Biochemist: The target is the twitching motility protein PilT from Nostocales, or possibly one domain of it: MGIIDAIQGNRVYLDTNIWIYALEGYPEYFQDLTQLFQRITQGDLTAVTSELSLAEALVKPFQNQNLRQQQIYKQFISNSKNLSVISISRDILIEASQLRANVNIKLPDAIHAATAKLTLCSTFLTNDKRFQSVPNISVVLLSQTYSP

The starting binder is a nanobody, numbered sequentially rather than by an antibody scheme: DVQLVESGGGLVNPGGSLRLSCAASGRGFRYHNVGWFRQAPGKEREFVVAINYVGLTVDAVSLEGRFTISRDNAKNTVYLQINSLRPEDTAVYYCASALAGRYFDPFDASSYDYWGQGTLVTVSS

Structure prediction before any mutation:
Amino acid sequence: MGIIDAIQGNRVYLDTNIWIYALEGYPEYFQDLTQLFQRITQGDLTAVTSELSLAEALVKPFQNQNLRQQQIYKQFISNSKNLSVISISRDILIEASQLRANVNIKLPDAIHAATAKLTLCSTFLTNDKRFQSVPNISVVLLSQTYSP
Amino acid sequence: DVQLVESGGGLVNPGGSLRLSCAASGRGFRYHNVGWFRQAPGKEREFVVAINYVGLTVDAVSLEGRFTISRDNAKNTVYLQINSLRPEDTAVYYCASALAGRYFDPFDASSYDYWGQGTLVTVSS
Repeated sequence: MGIIDAIQGNRVYLDTNIWIYALEGYPEYFQDLTQLFQRITQGDLTAVTSELSLAEALVKPFQNQNLRQQQIYKQFISNSKNLSVISISRDILIEASQLRANVNIKLPDAIHAATAKLTLCSTFLTNDKRFQSVPNISVVLLSQTYSP
Repeated sequence: DVQLVESGGGLVNPGGSLRLSCAASGRGFRYHNVGWFRQAPGKEREFVVAINYVGLTVDAVSLEGRFTISRDNAKNTVYLQINSLRPEDTAVYYCASALAGRYFDPFDASSYDYWGQGTLVTVSS
């Protein structure tokens, strides 16, 4: 089934790899990502991500000294009508610490999960199976369409 | 293969607005990144704005946000809304596209594989 059928509610959290796939054009995800972002543009879904996603996405463009790709990620991962890019607040860091006390996940993953929880996202979209161990979070794996 | 046809150009007064259309035929256009470029008489072709296959946009900062791109995949059409038109916006406007891919640079005309024939926008002085 496509990603759209798996998404619950009207608020979806996008982790870093979703942004990378959307920008860099992976053919296996073209249909799912096009449908996802169309629903965001139409207002049928509100998307949430963290400023951490920008930081993670910029590493490779900085390593490659690719100034144009750096500008593209900065423009793509920014607040817009149906997309919120959430600052890493003290409350998010405290929640991330609590998650790490109970689940064996790394701090960046905990920040993503905490951001999704505190912004009341109904769905957490990722390709990282480790998020399935986080309690009280509805994880959808993009790999349900056989990603690597 | 994709074929692109621009329309909507014409003569407008300064301060006016105009909407250009880029209609596509061919397979897979909905997975193409699309850009608008313009070329004023005697000038080099320059980047205006682009929209990728999922609808995320980038623009030329020098144009001060006066150019807005959108796409309608159901109609295989991309639009360019030009507001607060100035005489220096007089140019032939070209729509261009390429299949989404890993090394695509929206600012670089050589990244685009398919081009329309252009539509002339003239802003009276």

Where do they meet?

Structural biologist: On a mostly helical surface of the target. It offers hydrophobic side chains such as Phe30, Leu33, Phe37, Ile72 and Phe76, a stretch from Tyr21 to Tyr26 that runs from helix into loop, and polar residues including Arg68 and Gln75. The nanobody reaches it with all three CDR loops. None of these binders has been made or tested, so every structure and binding effect is a prediction.

Biochemist: In the first round, is predicted binding preserved, improved or reduced by Y31F+R102K?

Structural biologist: Preserved, so the starting design remains the current lead. In CDR1, Phe31 rests against the target's Phe30 and Gln31 as the tyrosine does. In CDR3, Lys102 keeps the arginine's backbone hydrogen bond to target Glu24 and adds contact with Tyr26, to no clear benefit.

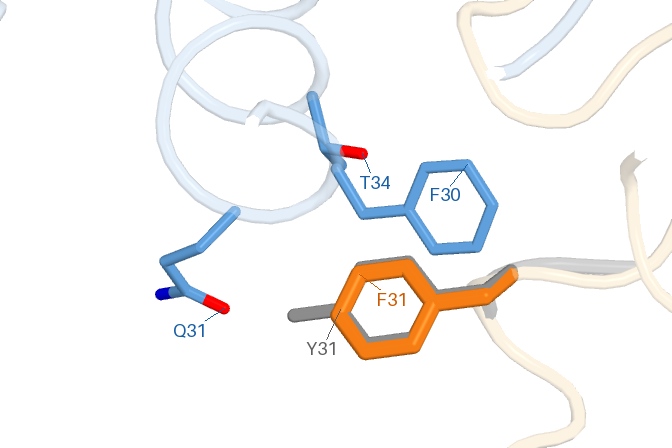
Y31F beside target Phe30, Gln31 and Thr34, with the old side chain in gray, the new one in orange and target residues in blue. The close-ups each come from a single predicted structure, whose polar contacts are dashed; a bond that most other predictions lack is treated as absent in the text.

Biochemist: Summarise the predicted binding consequence of L56K+D108Y.

Structural biologist: Greatly reduced binding, and the variant cannot be placed reliably on the target. In the current lead, Leu56 of CDR2 nestles against target Trp19, Phe37 and Phe76, while Asp108 of CDR3 only grazes Arg68. A charge among those aromatic rings is the likelier problem, though the tyrosine could contribute.

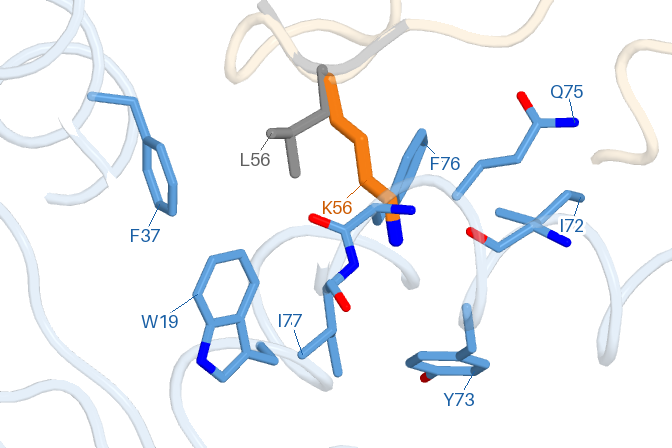
L56K laid onto the earlier design's pose, near target Trp19, Phe37 and Phe76.

Biochemist: Would ordering Y31P be expected to give me a better binder than I have now?

Structural biologist: No, a worse one. Proline still touches target Phe30 but no longer reaches Gln31, and the binder's Arg102 loses its backbone bond to Glu24. Proline probably covers too little surface, and its rigidity may disturb the loop.

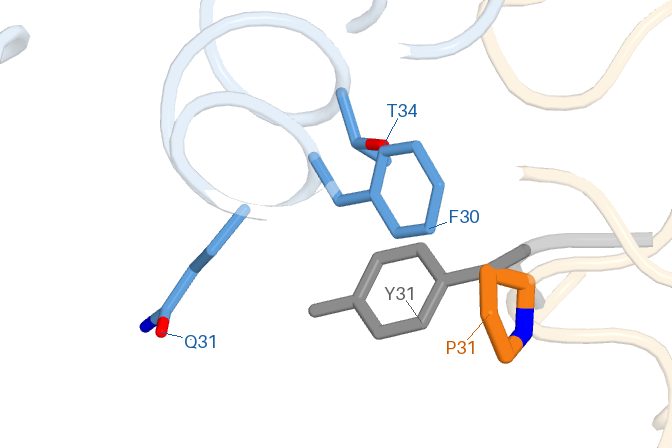
Y31P with target Phe30, Gln31 and Thr34.

Biochemist: Briefly: V54L and predicted binding?

Structural biologist: Impairs it. Val54 in CDR2 fits against target Leu33 and Phe37. Leucine also reaches Ala22 and Thr34, and binder Asp59 gains a hydrogen bond to Gln75. But the binder's Tyr53 loses its bonds to the backbone of target Tyr21 and Ala22, and its Tyr31 leaves target Gln31. The extra bulk seems to push neighbours out of place.

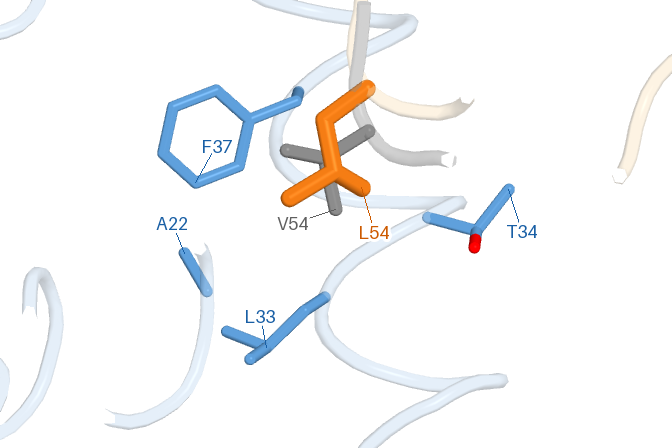
V54L among target Ala22, Leu33, Thr34 and Phe37.

Biochemist: Does V58L+Y103G preserve, improve or reduce modelled binding?

Structural biologist: It improves it, and this becomes the current lead. Leu58 in CDR2 meets the same target residues as valine, Ile72, Gln75 and Phe76, while binder Asn52 loses contact with Phe76. Position 103 in CDR3 has no stable contact before or after. Leucine may fill the space better, or glycine may relax the loop, but the contacts don't settle it.

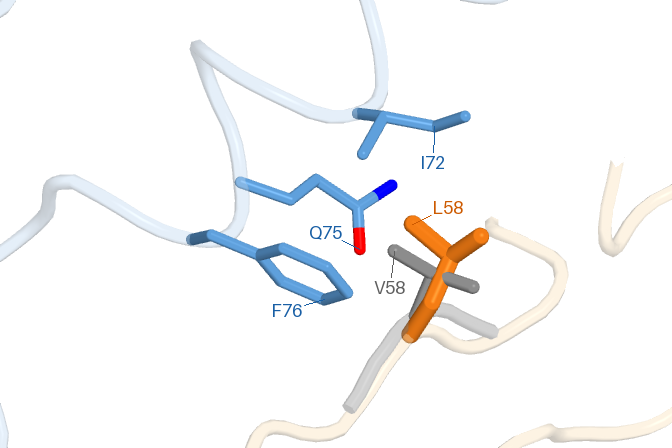
V58L against target Ile72, Gln75 and Phe76.

Biochemist: Sum up what Y53E is predicted to do.

Structural biologist: Sharply reduced binding, with no trustworthy bound arrangement. In the current lead, Tyr53 of CDR2 lies against target Ala22, Gly25 and Phe30 and hydrogen bonds to the backbone of Tyr21 and Ala22. Glutamate has no ring and, when charged, cannot donate to a backbone carbonyl, so it presumably fills neither role.

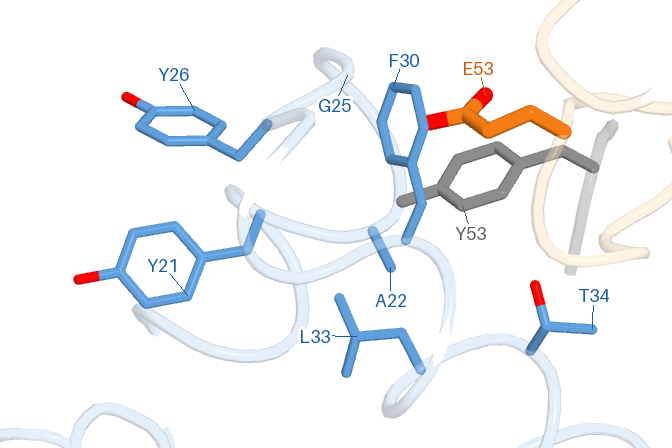
Y53E with target Tyr21, Ala22, Gly25 and Phe30.

Biochemist: If I ordered G101R+D108A, should I expect a better binder?

Structural biologist: Yes, and both CDR3 substitutions are carried forward. Position 101 only brushes target Glu24 and Gly25, and position 108 only brushes Arg68, before and after. Elsewhere, binder Gly103 gains a backbone hydrogen bond to Glu24, and Val54 now touches Ala22. The loop may settle differently, or its more positive charge may suit Glu24. Neither substitution can be credited alone.

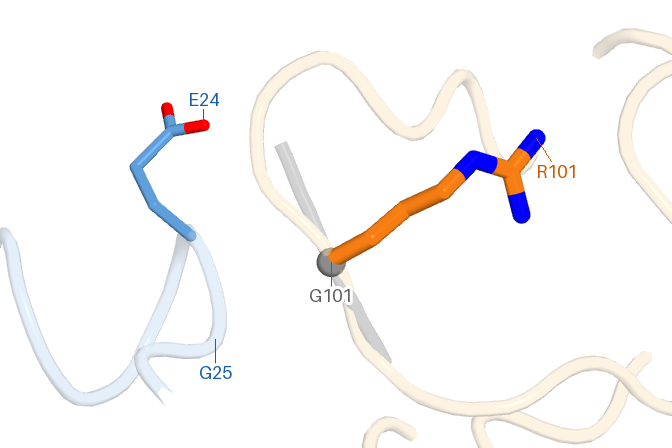
G101R near target Glu24 and Gly25.

Biochemist: In short, F107L and computed binding?

Structural biologist: No real effect, so Phe107 stays in CDR3. Its ring touches target Arg68, Gln71 and Ile72, whereas leucine keeps only Arg68. Binder Arg102 also loses a hydrogen bond to Tyr26. Those contacts apparently contribute little.

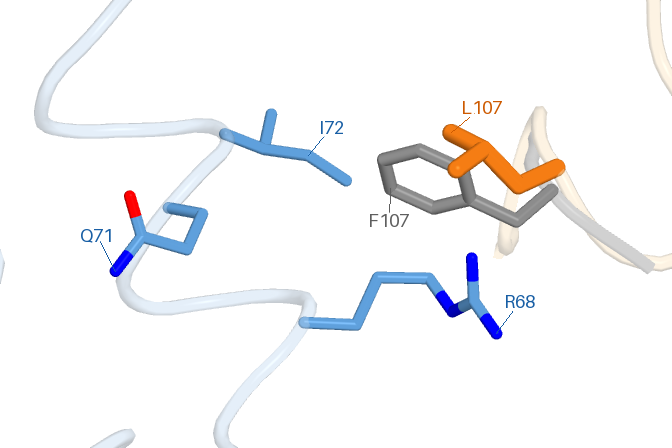
F107L beside target Arg68, Gln71 and Ile72.

Biochemist: Is predicted binding preserved, improved or reduced following R102Y?

Structural biologist: Improved, making this the current lead. Arg102 touches target Tyr26, hydrogen bonds to it, and pairs its backbone with that of Glu24. Tyrosine gives up those bonds and lies against both Glu24 and Tyr26. I infer that a ring of this size, less flexible than arginine, covers the target loop well enough to outweigh the loss.

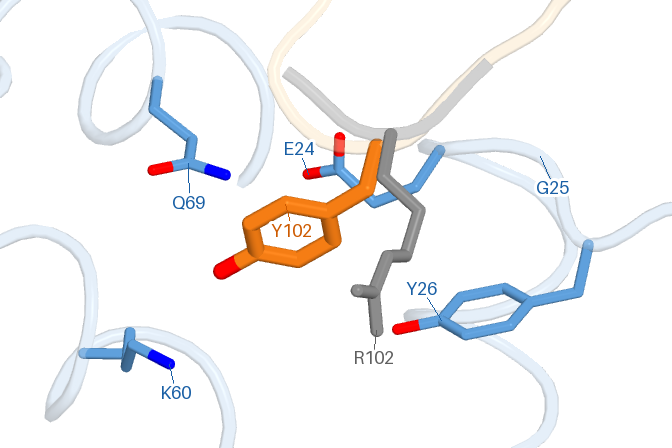
R102Y with target Glu24, Gly25 and Tyr26.

Biochemist: Summarise the modelled consequence of L56I.

Structural biologist: Reduced binding. Both side chains contact target Phe37 and Phe76, so the contacts don't explain it. Isoleucine is comparably hydrophobic but branches closer to the backbone, which suggests that shape matters here too.

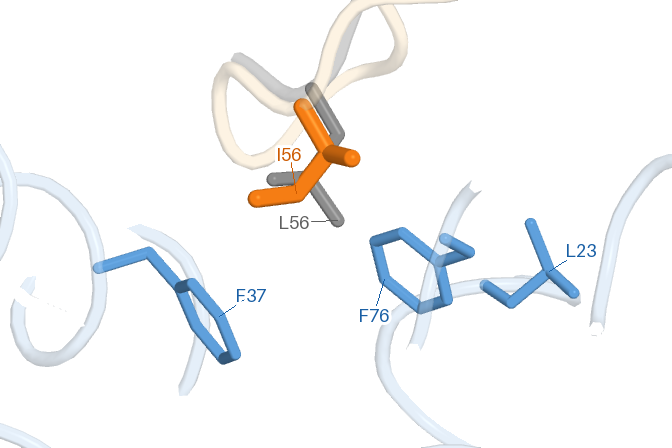
L56I near target Leu23, Phe37 and Phe76.

Biochemist: Would Y53V+L58S be expected to get me a better binder?

Structural biologist: No, a far worse one. Val53 keeps target Phe30 and makes a backbone bond to Thr34, but loses Ala22, Gly25 and the bond to Tyr21. Ser58 hardly reaches Gln75 and Phe76, which leucine covers. Binder Val54 shifts from Phe37 to Phe30, Leu56 picks up Ala22 and Leu23, and Tyr31 and Leu99 lose hold of target Gln31 and Phe30, respectively. CDR2 appears to slide, and either smaller side chain could contribute.

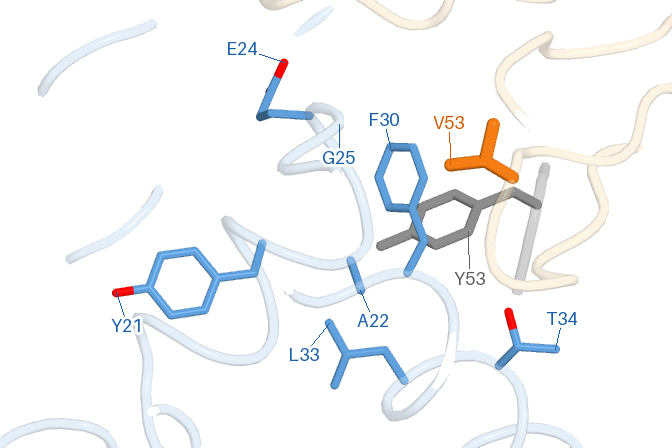
Y53V with target Tyr21, Ala22, Gly25, Phe30 and Thr34.

Biochemist: Briefly: Y53N and predicted binding?

Structural biologist: Impairs it severely. Like valine, asparagine keeps target Phe30 and bonds through its backbone to Thr34, abandoning Tyr21, Ala22 and Gly25. Binder Tyr31 and Leu99 lose the same contacts as in the previous round. With Leu58 intact this time, losing Tyr53 is enough for a large drop, and a small polar group seems unable to replace it.

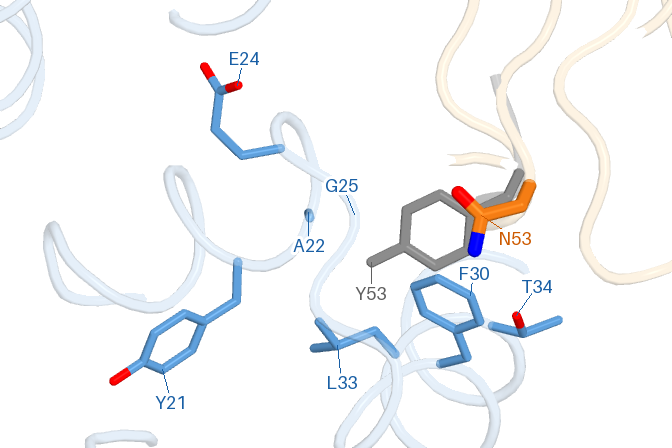
Y53N with target Tyr21, Ala22, Gly25, Phe30 and Thr34.

Biochemist: Is computed binding preserved, improved or reduced with L56Q+Y102W?

Structural biologist: Greatly reduced. Gln56 keeps target Phe76 but loses Phe37, while binder Asn52 loses its bond to the Ala22 backbone and Leu58 leaves Phe76. Trp102 retains the tyrosine's contacts with Glu24 and Tyr26 and restores the backbone bond to Glu24. That points toward the polar glutamine in a hydrophobic site, although tryptophan's bulk cannot be cleared.

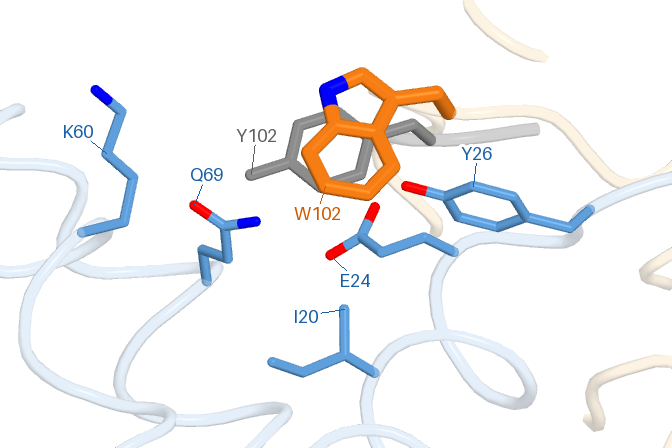
Y102W near target Glu24, Tyr26, Lys60 and Gln69.

Biochemist: Give me the predicted consequence of Y31F on its own.

Structural biologist: Essentially unaltered binding, so the current lead keeps its tyrosine. Either ring sits against target Phe30 and Gln31. Together with the proline result, this suggests that the ring is useful and the hydroxyl dispensable.

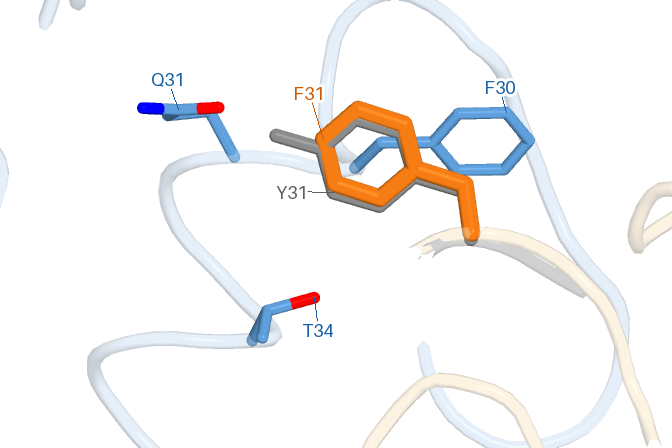
Y31F against target Phe30, Gln31 and Thr34.

Biochemist: Would ordering R101Y+G103M give me a better binder, going by the predictions?

Structural biologist: No, a much worse one. Tyr101 merely skims target Glu24 and Gly25, as arginine does. Met103 loses the glycine's backbone bond to Glu24 and makes only glancing contact with Glu24 and Asn66. The loop may need glycine's freedom to form that bond, but removing the positive charge at 101 could also matter.

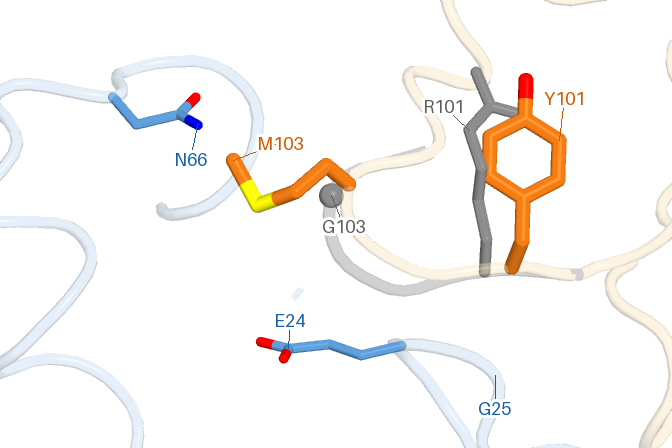
G103M and R101Y near target Glu24, Gly25 and Asn66.

Biochemist: R101G+Y102R and modelled binding?

Structural biologist: Impairs it. Both positions return to their starting residues. Gly101 remains marginal to the interface, and Arg102 touches target Glu24 and Tyr26 and regains the backbone bond to Glu24. Binder Tyr53 picks up a bond to Ala22, but Gly103 loses its bond to Glu24. This fits the earlier preference for Tyr102, without showing what Arg101 adds.

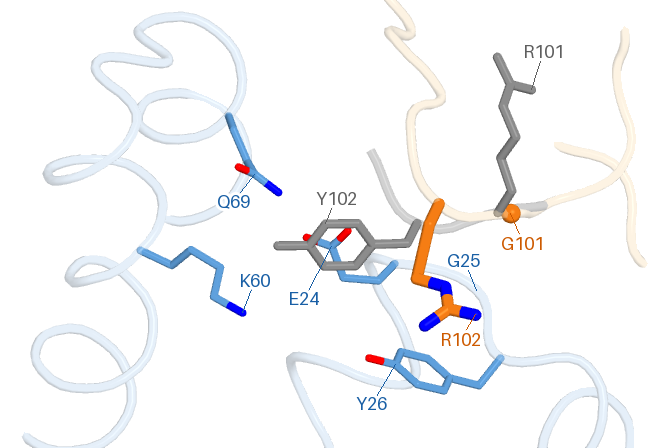
Y102R and R101G with target Glu24, Gly25 and Tyr26.

Biochemist: Does Y53H leave predicted binding preserved, improved or reduced?

Structural biologist: Reduced, though less drastically than with the other replacements here. Histidine keeps target Ala22 and Phe30 but loses Gly25 and the bond to the Tyr21 backbone, while binder Val54 gains contact with Thr34. A smaller ring seems to do part of the job without matching tyrosine's reach.

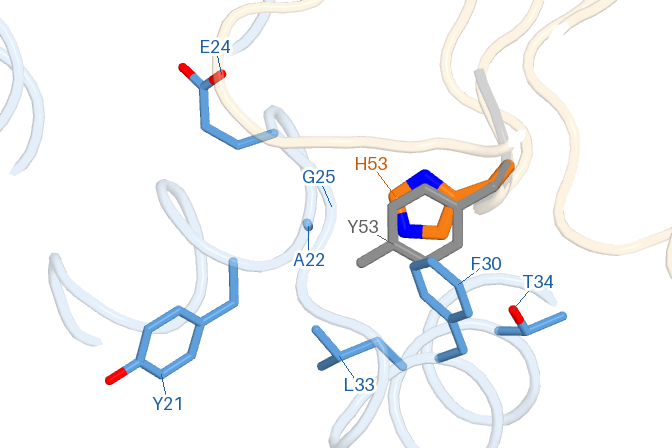
Y53H with target Tyr21, Ala22, Gly25 and Phe30.

Biochemist: Which design comes out best overall?

Structural biologist: The one carrying V58L+G101R+R102Y+Y103G+D108A. It is predicted to bind far better than the start, with a confidently modelled interface: DVQLVESGGGLVNPGGSLRLSCAASGRGFRYHNVGWFRQAPGKEREFVVAINYVGLTLDAVSLEGRFTISRDNAKNTVYLQINSLRPEDTAVYYCASALARYGFDPFAASSYDYWGQGTLVTVSS

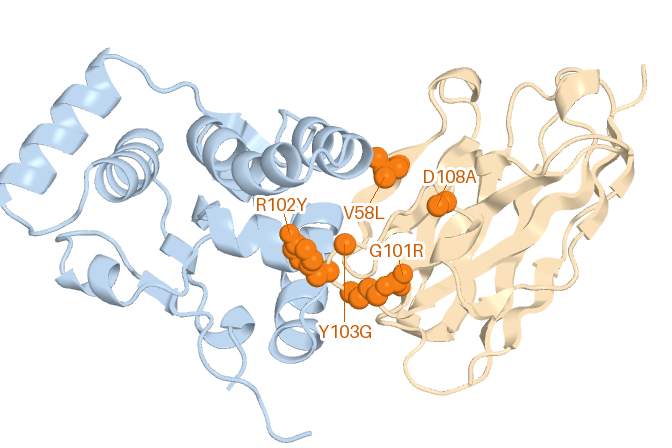
The whole final complex, with the target in pale blue, the binder in pale orange and side chains that differ from the start as orange spheres.

Biochemist: So what does this target want from a binder?

Structural biologist: The predictions favor a closely fitted CDR2. Tyr53 covers target Ala22, Gly25 and Phe30 while bonding to the Tyr21 backbone. Val54 and Leu56 supply hydrophobic side chains of suitable size and shape around Leu33, Phe37 and Phe76. The binder also does well with an aromatic ring at 31 against target Phe30, and with Tyr102 against Glu24 and Tyr26.

Leu58 against target Phe76 and Gly103 bonding to Glu24 are favored too, as are Arg101 and Ala108, though each pair's benefit is only seen jointly. Position 107 tolerates leucine.

The predictions argue against replacing Tyr53, enlarging Val54, changing the branching at 56 or putting proline at 31. With less certainty, since these come in pairs, they also disfavor polar or charged residues at 56, serine at 58 and a bulky side chain at 103.